# A nanobody against an Acetobacter ribbon-helix-helix protein

The site on this Acetobacter ribbon-helix-helix domain-containing protein mixes greasy helical surface with charged side chains of both signs. A binder has to cover the nonpolar atoms without stranding those charges away from water or a partner.

Target sequence: MSSHLRKRSLILSGHDTSVALEPDFWDVLEEMADACQQPLPVLVARVDAERLPPRSLASALRVHALNWLRKQVNATTDDKAEPHSTKNI

Starting nanobody: EVQLVESGGGVVQPGGSLRLSCAASGFSIVLYDMSWVRQAPGKGPEWVSSIYFGGGRTLYADSVKGRFTISRDNSKNTLYLQMNSLRPEDTALYYCAKESIDDGRFDYSSQGTLVTVSS

Predicted structure:
Amino acid sequence: MSSHLRKRSLILSGHDTSVALEPDFWDVLEEMADACQQPLPVLVARVDAERLPPRSLASALRVHALNWLRKQVNATTDDKAEPHSTKNI
Amino acid sequence: EVQLVESGGGVVQPGGSLRLSCAASGFSIVLYDMSWVRQAPGKGPEWVSSIYFGGGRTLYADSVKGRFTISRDNSKNTLYLQMNSLRPEDTALYYCAKESIDDGRFDYSSQGTLVTVSS
Repeated sequence: MSSHLRKRSLILSGHDTSVALEPDFWDVLEEMADACQQPLPVLVARVDAERLPPRSLASALRVHALNWLRKQVNATTDDKAEPHSTKNI
Repeated sequence: EVQLVESGGGVVQPGGSLRLSCAASGFSIVLYDMSWVRQAPGKGPEWVSSIYFGGGRTLYADSVKGRFTISRDNSKNTLYLQMNSLRPEDTALYYCAKESIDDGRFDYSSQGTLVTVSS
């Protein structure tokens, strides 16, 4: 296993599942879970349940963390929010 | 299964207030970005407001800033839209929507509640 990846075992849908991510991504995911006042496995389970094939769970988790961080940057630099062009109406 | 049920619509005079509620079941609203969308007669859907998961940052369309407030009560799993200083152009069918984590699309929405602002 690569030294820059940290593996964690999680119970998802009643099964042991192993996910390997860079430690910085685990740190952000922990912050996200704390912000929701929810256990990290609950957040991971929601990402897993809603990810679209063929995206891996690791990839979906990295993207979720990235999007969350970007939203926080926008909150600190621009309070004149515009409609999200990526939202599907 | 996921369900969103809204309430609070009705007829109100200009300058009045209404509070819309959107009760969610089958998921925890704190884990998702949630939005209010409205559709005026003969128009396409218009995004009104969003609340981001976790930290709860709120966003508003320019047309409603300062008048509308989005909020949520996680213990009741319910999203709210407080609408103040209502104008005739706010007349629309209002519905709440859950954003999918993976692609940001609205994957579930409520059926909508009619808000009519007229004298």

All structures and binding effects here are computed, and none has been checked by experiment. Numbering runs sequentially along each chain, not by an antibody scheme. Substitutions are always in the binder, and each mutant is built on the incumbent, the best design so far.

## The first loop and its neighbors

S28→P + S35→H replaces two serines that have no steady target contact. Predicted binding is far stronger, and this mutant becomes the incumbent. P28 rests against target R46, while H35 finds no steady partner. Binder Y32 gains a hydrogen bond to target R46, binder V30 meets target Q38, and binder E99 forms a salt bridge with target K71. Proline may stiffen the loop, but neither substitution is isolated.

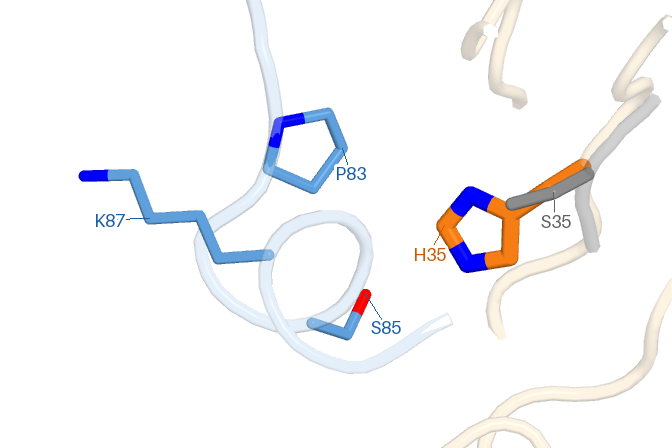
S35→H, with the old side chain gray, the new one orange, and target P83, S85 and K87 blue. The close-ups each come from a single predicted structure, whose polar contacts are dashed; some don't hold up in repeat predictions, and the text doesn't count them.

H35→S + D102→E restores the serine and lengthens an aspartate that touches target R51 and L52 and pairs with R55. The modeled binder is less sticky, so the incumbent stays. E102 keeps those partners and S35 has none, leaving the loss unexplained.

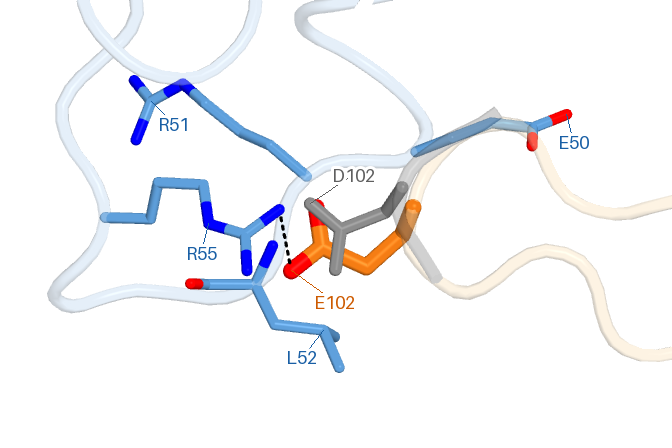
D102→E beside target E50, R51, L52 and R55.

## Around target K71 and the third loop

Y52→W enlarges a ring lying against target K71. According to the prediction, the binder holds on about as well, and Y52 stays. W52 also reaches target A75, but binder E99 loses its bridge to target K71, perhaps offsetting the extra packing.

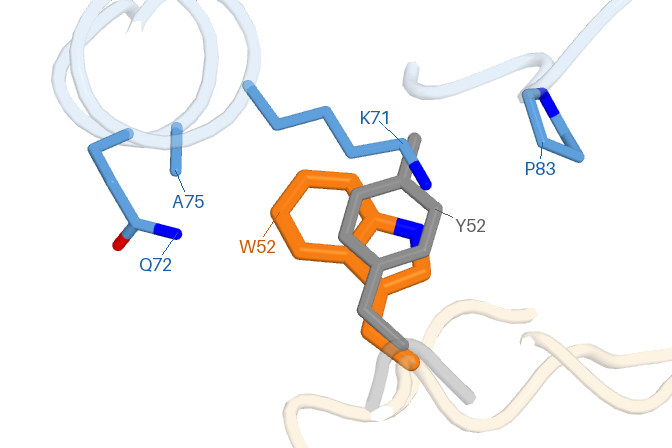
Y52→W beside target K71, Q72, A75 and P83.

D33→G removes a carboxylate paired with target K71. This mutant is predicted to bind far less avidly than the incumbent and is dropped. No reliable bound arrangement emerges, suggesting that the salt bridge helps anchor the binder, though glycine may also loosen the backbone.

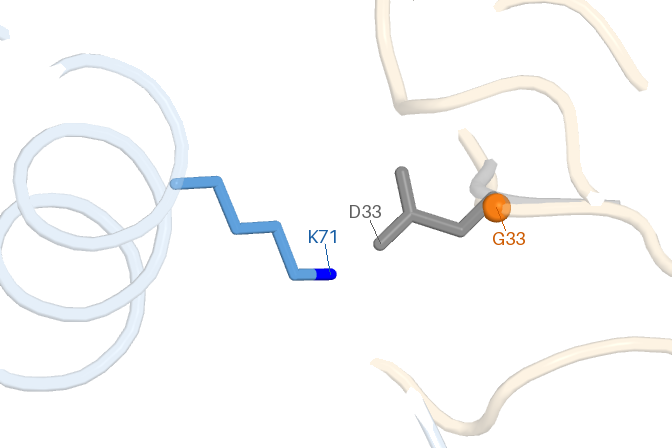
D33→G beside target K71.

D102→E + F106→I alters the partner of target R55 and a ring resting on target S85 and I89. Computed binding is about the same, and neither is kept. Both new side chains retain those partners, which may explain the tolerance. Binder H35 gains contacts with target S85 and T86 without evident benefit.

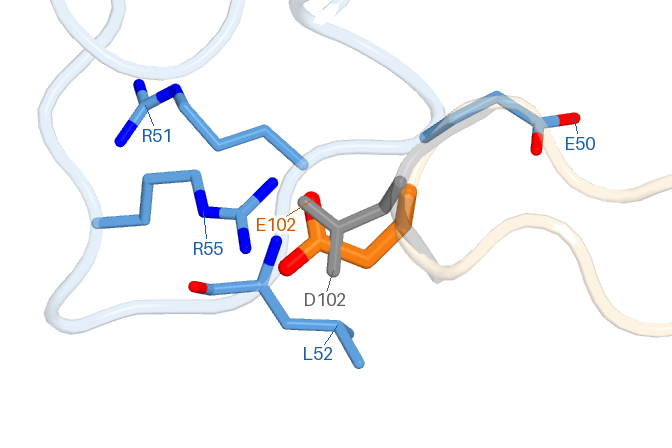
D102→E near target E50, R51, L52 and R55.

I101→N puts an amide where isoleucine nestles against target R46, E50 and H64. It leaves the modeled binder far less sticky and is discarded. The complex cannot be placed with confidence, plausibly because burying an amide here sacrifices hydration and nonpolar packing.

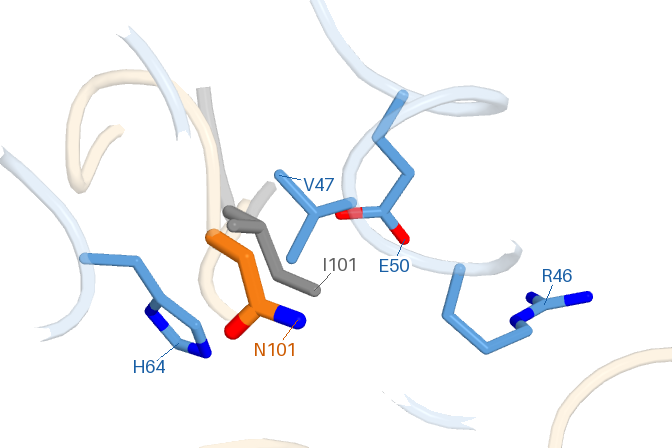
I101→N among target R46, V47, E50 and H64.

## The second loop and the third loop's flank

G54→N + R57→K changes a glycine grazing target A35 and C36 and an arginine lying on target A75. The prediction is a far poorer hold, so the incumbent stands. N54 meets target W68, and K57 keeps the alanine contact. The turn may need glycine's flexibility, but the two effects cannot be separated.

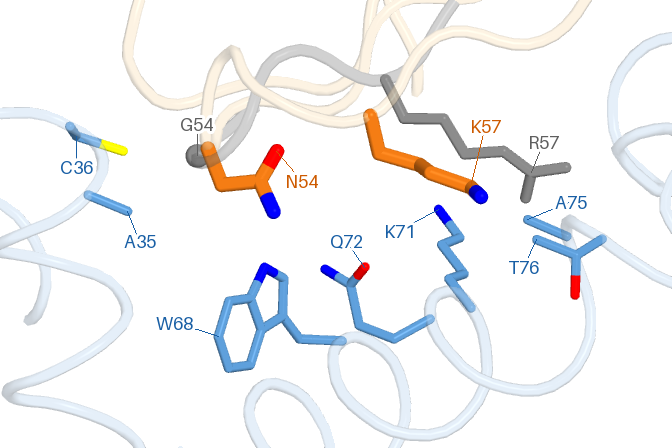
G54→N + R57→K near target A35, C36, W68 and A75.

Y52→F + D102→E strips the hydroxyl from the ring on target K71 and lengthens the acid facing target R55. This mutant is expected to bind about as well as the incumbent, which remains. F52 only brushes the lysine, while E102 keeps its salt bridge. The hydroxyl appears dispensable.

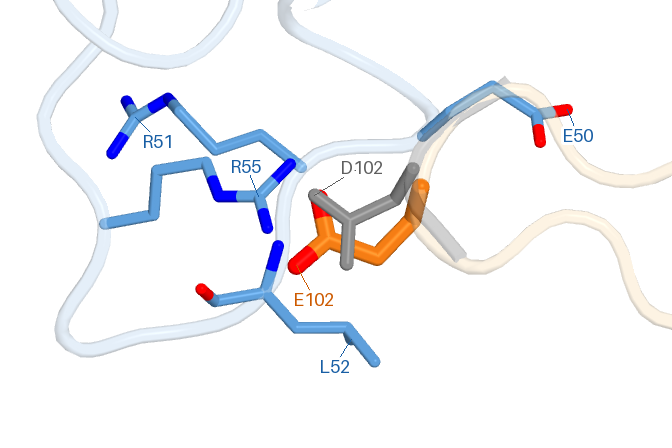
D102→E with target E50, R51, L52 and R55.

F106→I alone replaces the ring on target S85 and I89. Predicted binding is essentially unchanged, and F106 stays. Isoleucine covers the same residues, so aromaticity seems unnecessary. Since adding D102→E to it also makes little difference, the earlier loss with H35→S + D102→E probably reflects removal of the histidine.

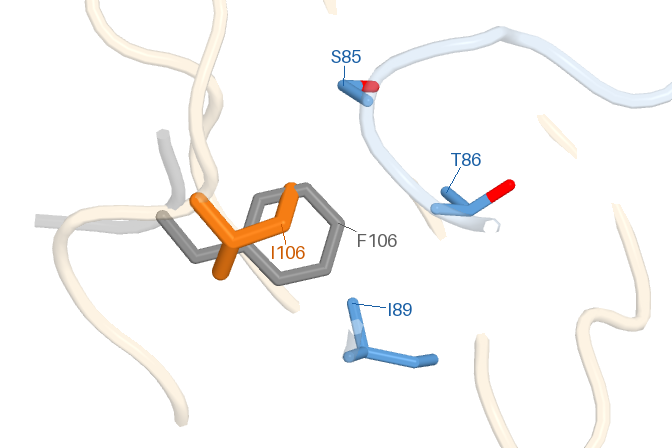
F106→I beside target S85, T86 and I89.

F53→Y + R105→N adds a hydroxyl to a ring set among target M32, C36, H64 and W68, and replaces an arginine with no steady partner. The pair renders the modeled binder far less sticky and is dropped. Y53 trades target H64 for L43, and N105 remains unengaged. A hydroxyl may suit this greasy patch poorly, although position 105 could also contribute.

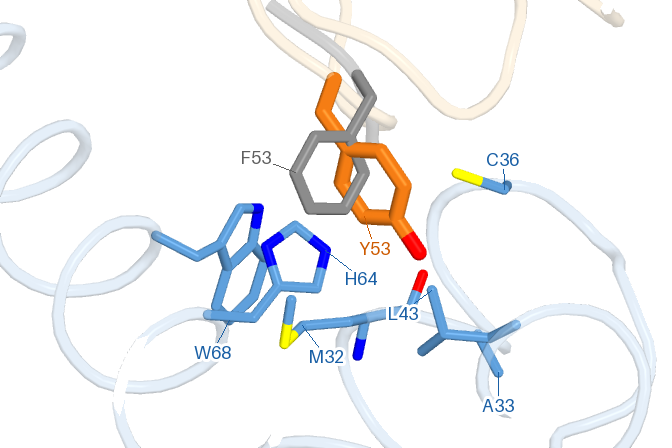
F53→Y among target M32, C36, L43, H64 and W68.

R57→T + G104→Q shortens the side chain on target A75 and replaces a glycine skimming target S85. The binder is predicted to hold the target better, and both substitutions enter the incumbent. T57 only grazes the alanine, which binder L59 now contacts, while Q104 lies against target N67 and hydrogen-bonds to it. That bond is a plausible contributor, but neither substitution is tested alone.

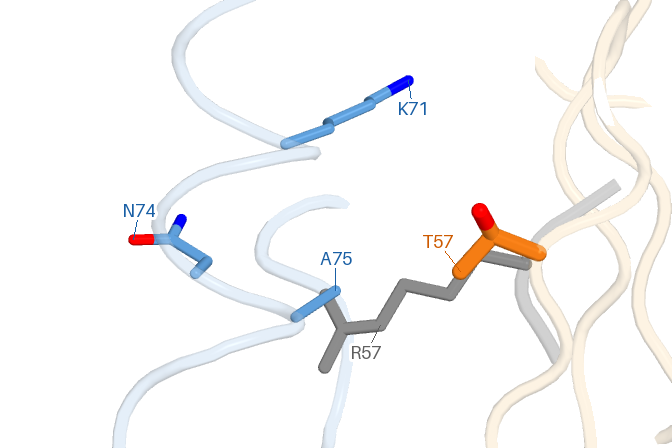
R57→T beside target K71, N74 and A75.

## The helical face and its nonpolar patch

D33→T + L59→M changes an acid paired with target K71 and a leucine on target A75 and P83. The mutant is predicted to bind less avidly than the incumbent and is set aside. T33 touches the lysine without pairing its charge, and M59 contacts target A75 and A81. Loss of the salt bridge would fit both this result and D33→G.

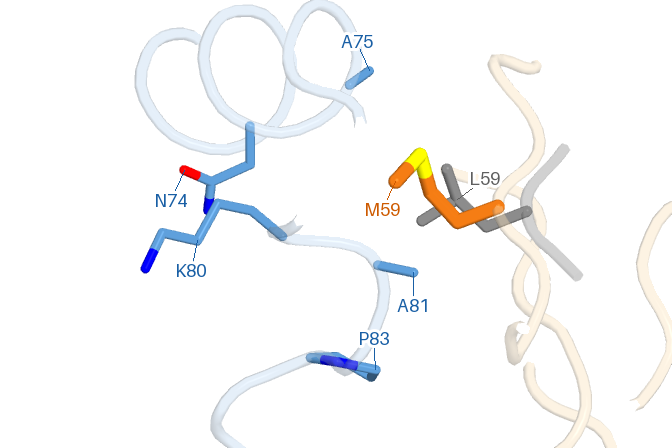
L59→M near target A75, A81 and P83.

G26→S + I101→L alters a glycine just reaching target R46 and the isoleucine against target R46, E50 and H64. Computed binding is weaker, and neither is kept. S26 remains peripheral. L101 gains target V47, but both it and binder F53 lose target H64. Shape may therefore matter at position 101 alongside hydrophobicity, though the serine could share the blame.

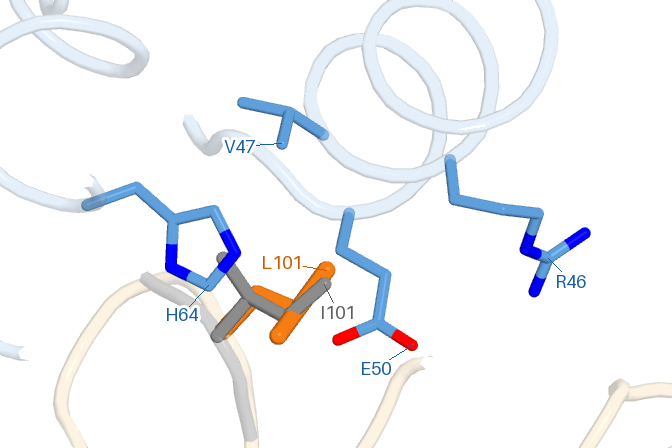
I101→L among target R46, V47, E50 and H64.

V30→D + F53→V puts a charge where valine touches target C36 and Q38, and removes the ring among target M32, C36, H64 and W68. The modeled binder is less sticky, so the incumbent stays. D30 hydrogen-bonds to target Q38 but leaves C36. V53 loses target M32 and H64, despite gaining a backbone hydrogen bond to W68. Reduced nonpolar coverage at either position could be responsible.

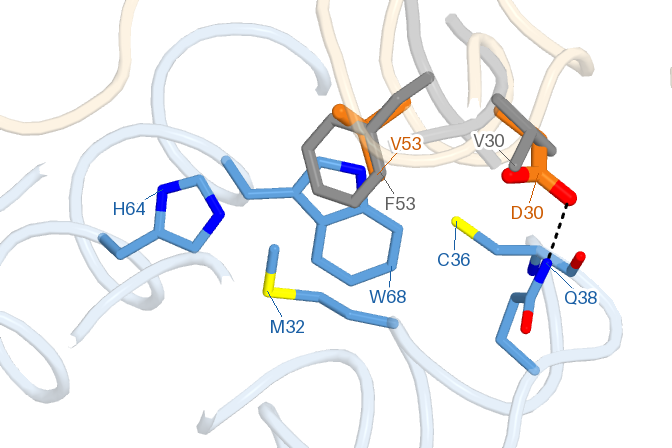
V30→D + F53→V near target M32, C36, Q38, H64 and W68.

F53→L exchanges that same ring for a branched aliphatic chain. According to the prediction, the binder holds the target better, and this mutant becomes the incumbent. L53 keeps target M32, C36 and W68 while releasing H64, so losing that contact is unlikely by itself to explain the earlier setbacks. Binder L31, Y52 and I101 gain target L43, P83 and V47, respectively. Leucine may fill the patch while letting its neighbors settle closer.

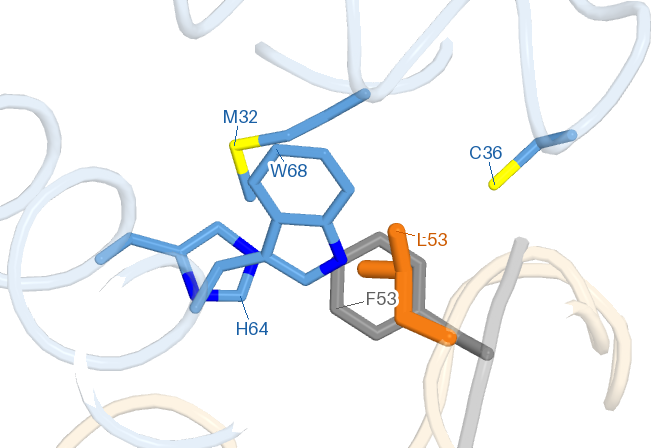
F53→L among target M32, C36, H64 and W68.

## The acids facing target K71

D33→G + L59→W removes an acid paired with target K71 and enlarges the leucine on target A75 and A81. This mutant is expected to bind far less avidly and is dropped. G33 has no steady partner, and W59 lies on target K71 and P83. Binder D103 now pairs with the lysine, but binder I101 loses its backbone hydrogen bond to target E50. The replacement bridge apparently cannot make up for the losses.

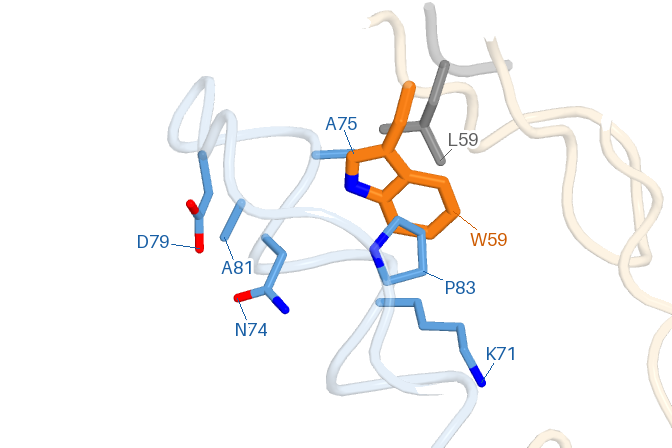
L59→W near target K71, A75, A81 and P83.

F27→L + E99→D changes a ring brushing target R46 and shortens a glutamate that bridges to target K71 and hydrogen-bonds to S85. Predicted binding is weaker, and the incumbent stands. L27 has no steady contact, and binder P28 loses target R46. D99 keeps the hydrogen bond but not the bridge, presumably for lack of reach. Either substitution could matter, especially as Y52→W loses that bridge without a net penalty.

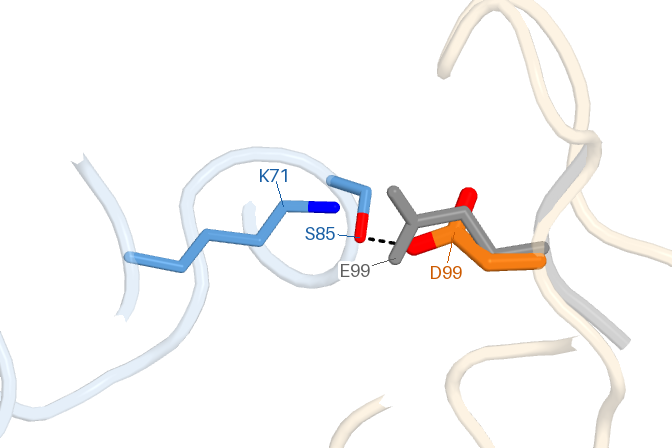
E99→D beside target K71 and S85.

E99→W + S100→Y puts large rings in place of that glutamate and a serine grazing target E50. The modeled binder becomes far less sticky, and the pair is discarded. W99 contacts target S85, T86 and I89 but cannot form the salt bridge, while Y100 leans on target E50. The binder shifts, and its D102 loses packing against target R51 and L52, suggesting that the added bulk displaces the loop.

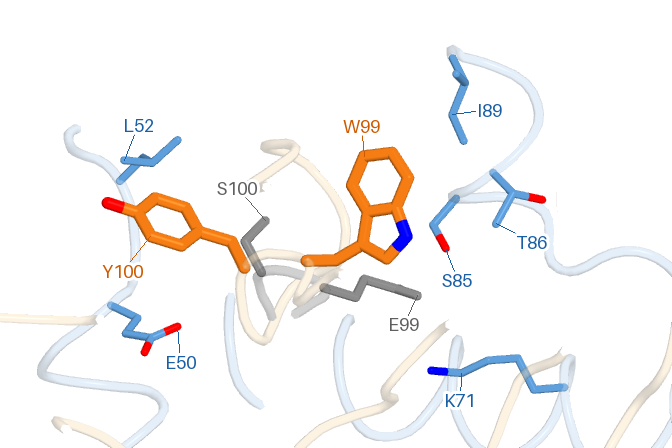
E99→W + S100→Y near target E50, L52, K71, S85, T86 and I89.

## The whole interface

The best design carries S28→P + S35→H + F53→L + R57→T + G104→Q. It is predicted to bind far better than the start, with a confidently modeled interface.

Final sequence: EVQLVESGGGVVQPGGSLRLSCAASGFPIVLYDMHWVRQAPGKGPEWVSSIYLGGGTTLYADSVKGRFTISRDNSKNTLYLQMNSLRPEDTALYYCAKESIDDQRFDYSSQGTLVTVSS

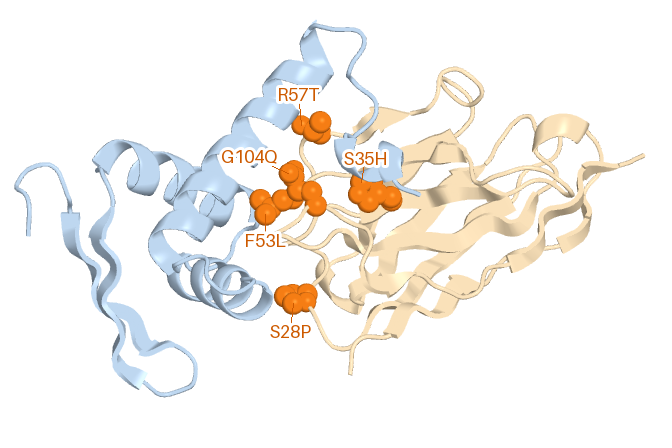
The final complex, with the target pale blue, the binder pale orange, and side chains that differ from the start as orange spheres.

The predictions favor well-fitted nonpolar side chains surrounded by paired charges. On the binder, that means leucine at 53 against target M32, C36 and W68, and isoleucine at 101 against target R46, V47, E50 and H64. Binder D33 and E99 supply acids for target K71, either acid at 102 serves target R55, and binder K98, never varied, pairs with target E50.

Around this core, binder P28 with H35, and T57 with Q104, are favored as pairs. Position 52 tolerates other aromatics, and 106 accepts isoleucine. The predictions argue most directly against glycine at 33 and asparagine at 101. With less certainty, because the substitutions come paired, they also disfavor tyrosine or valine at 53, leucine at 101, asparagine at 54, and bulky rings at 99 and 100.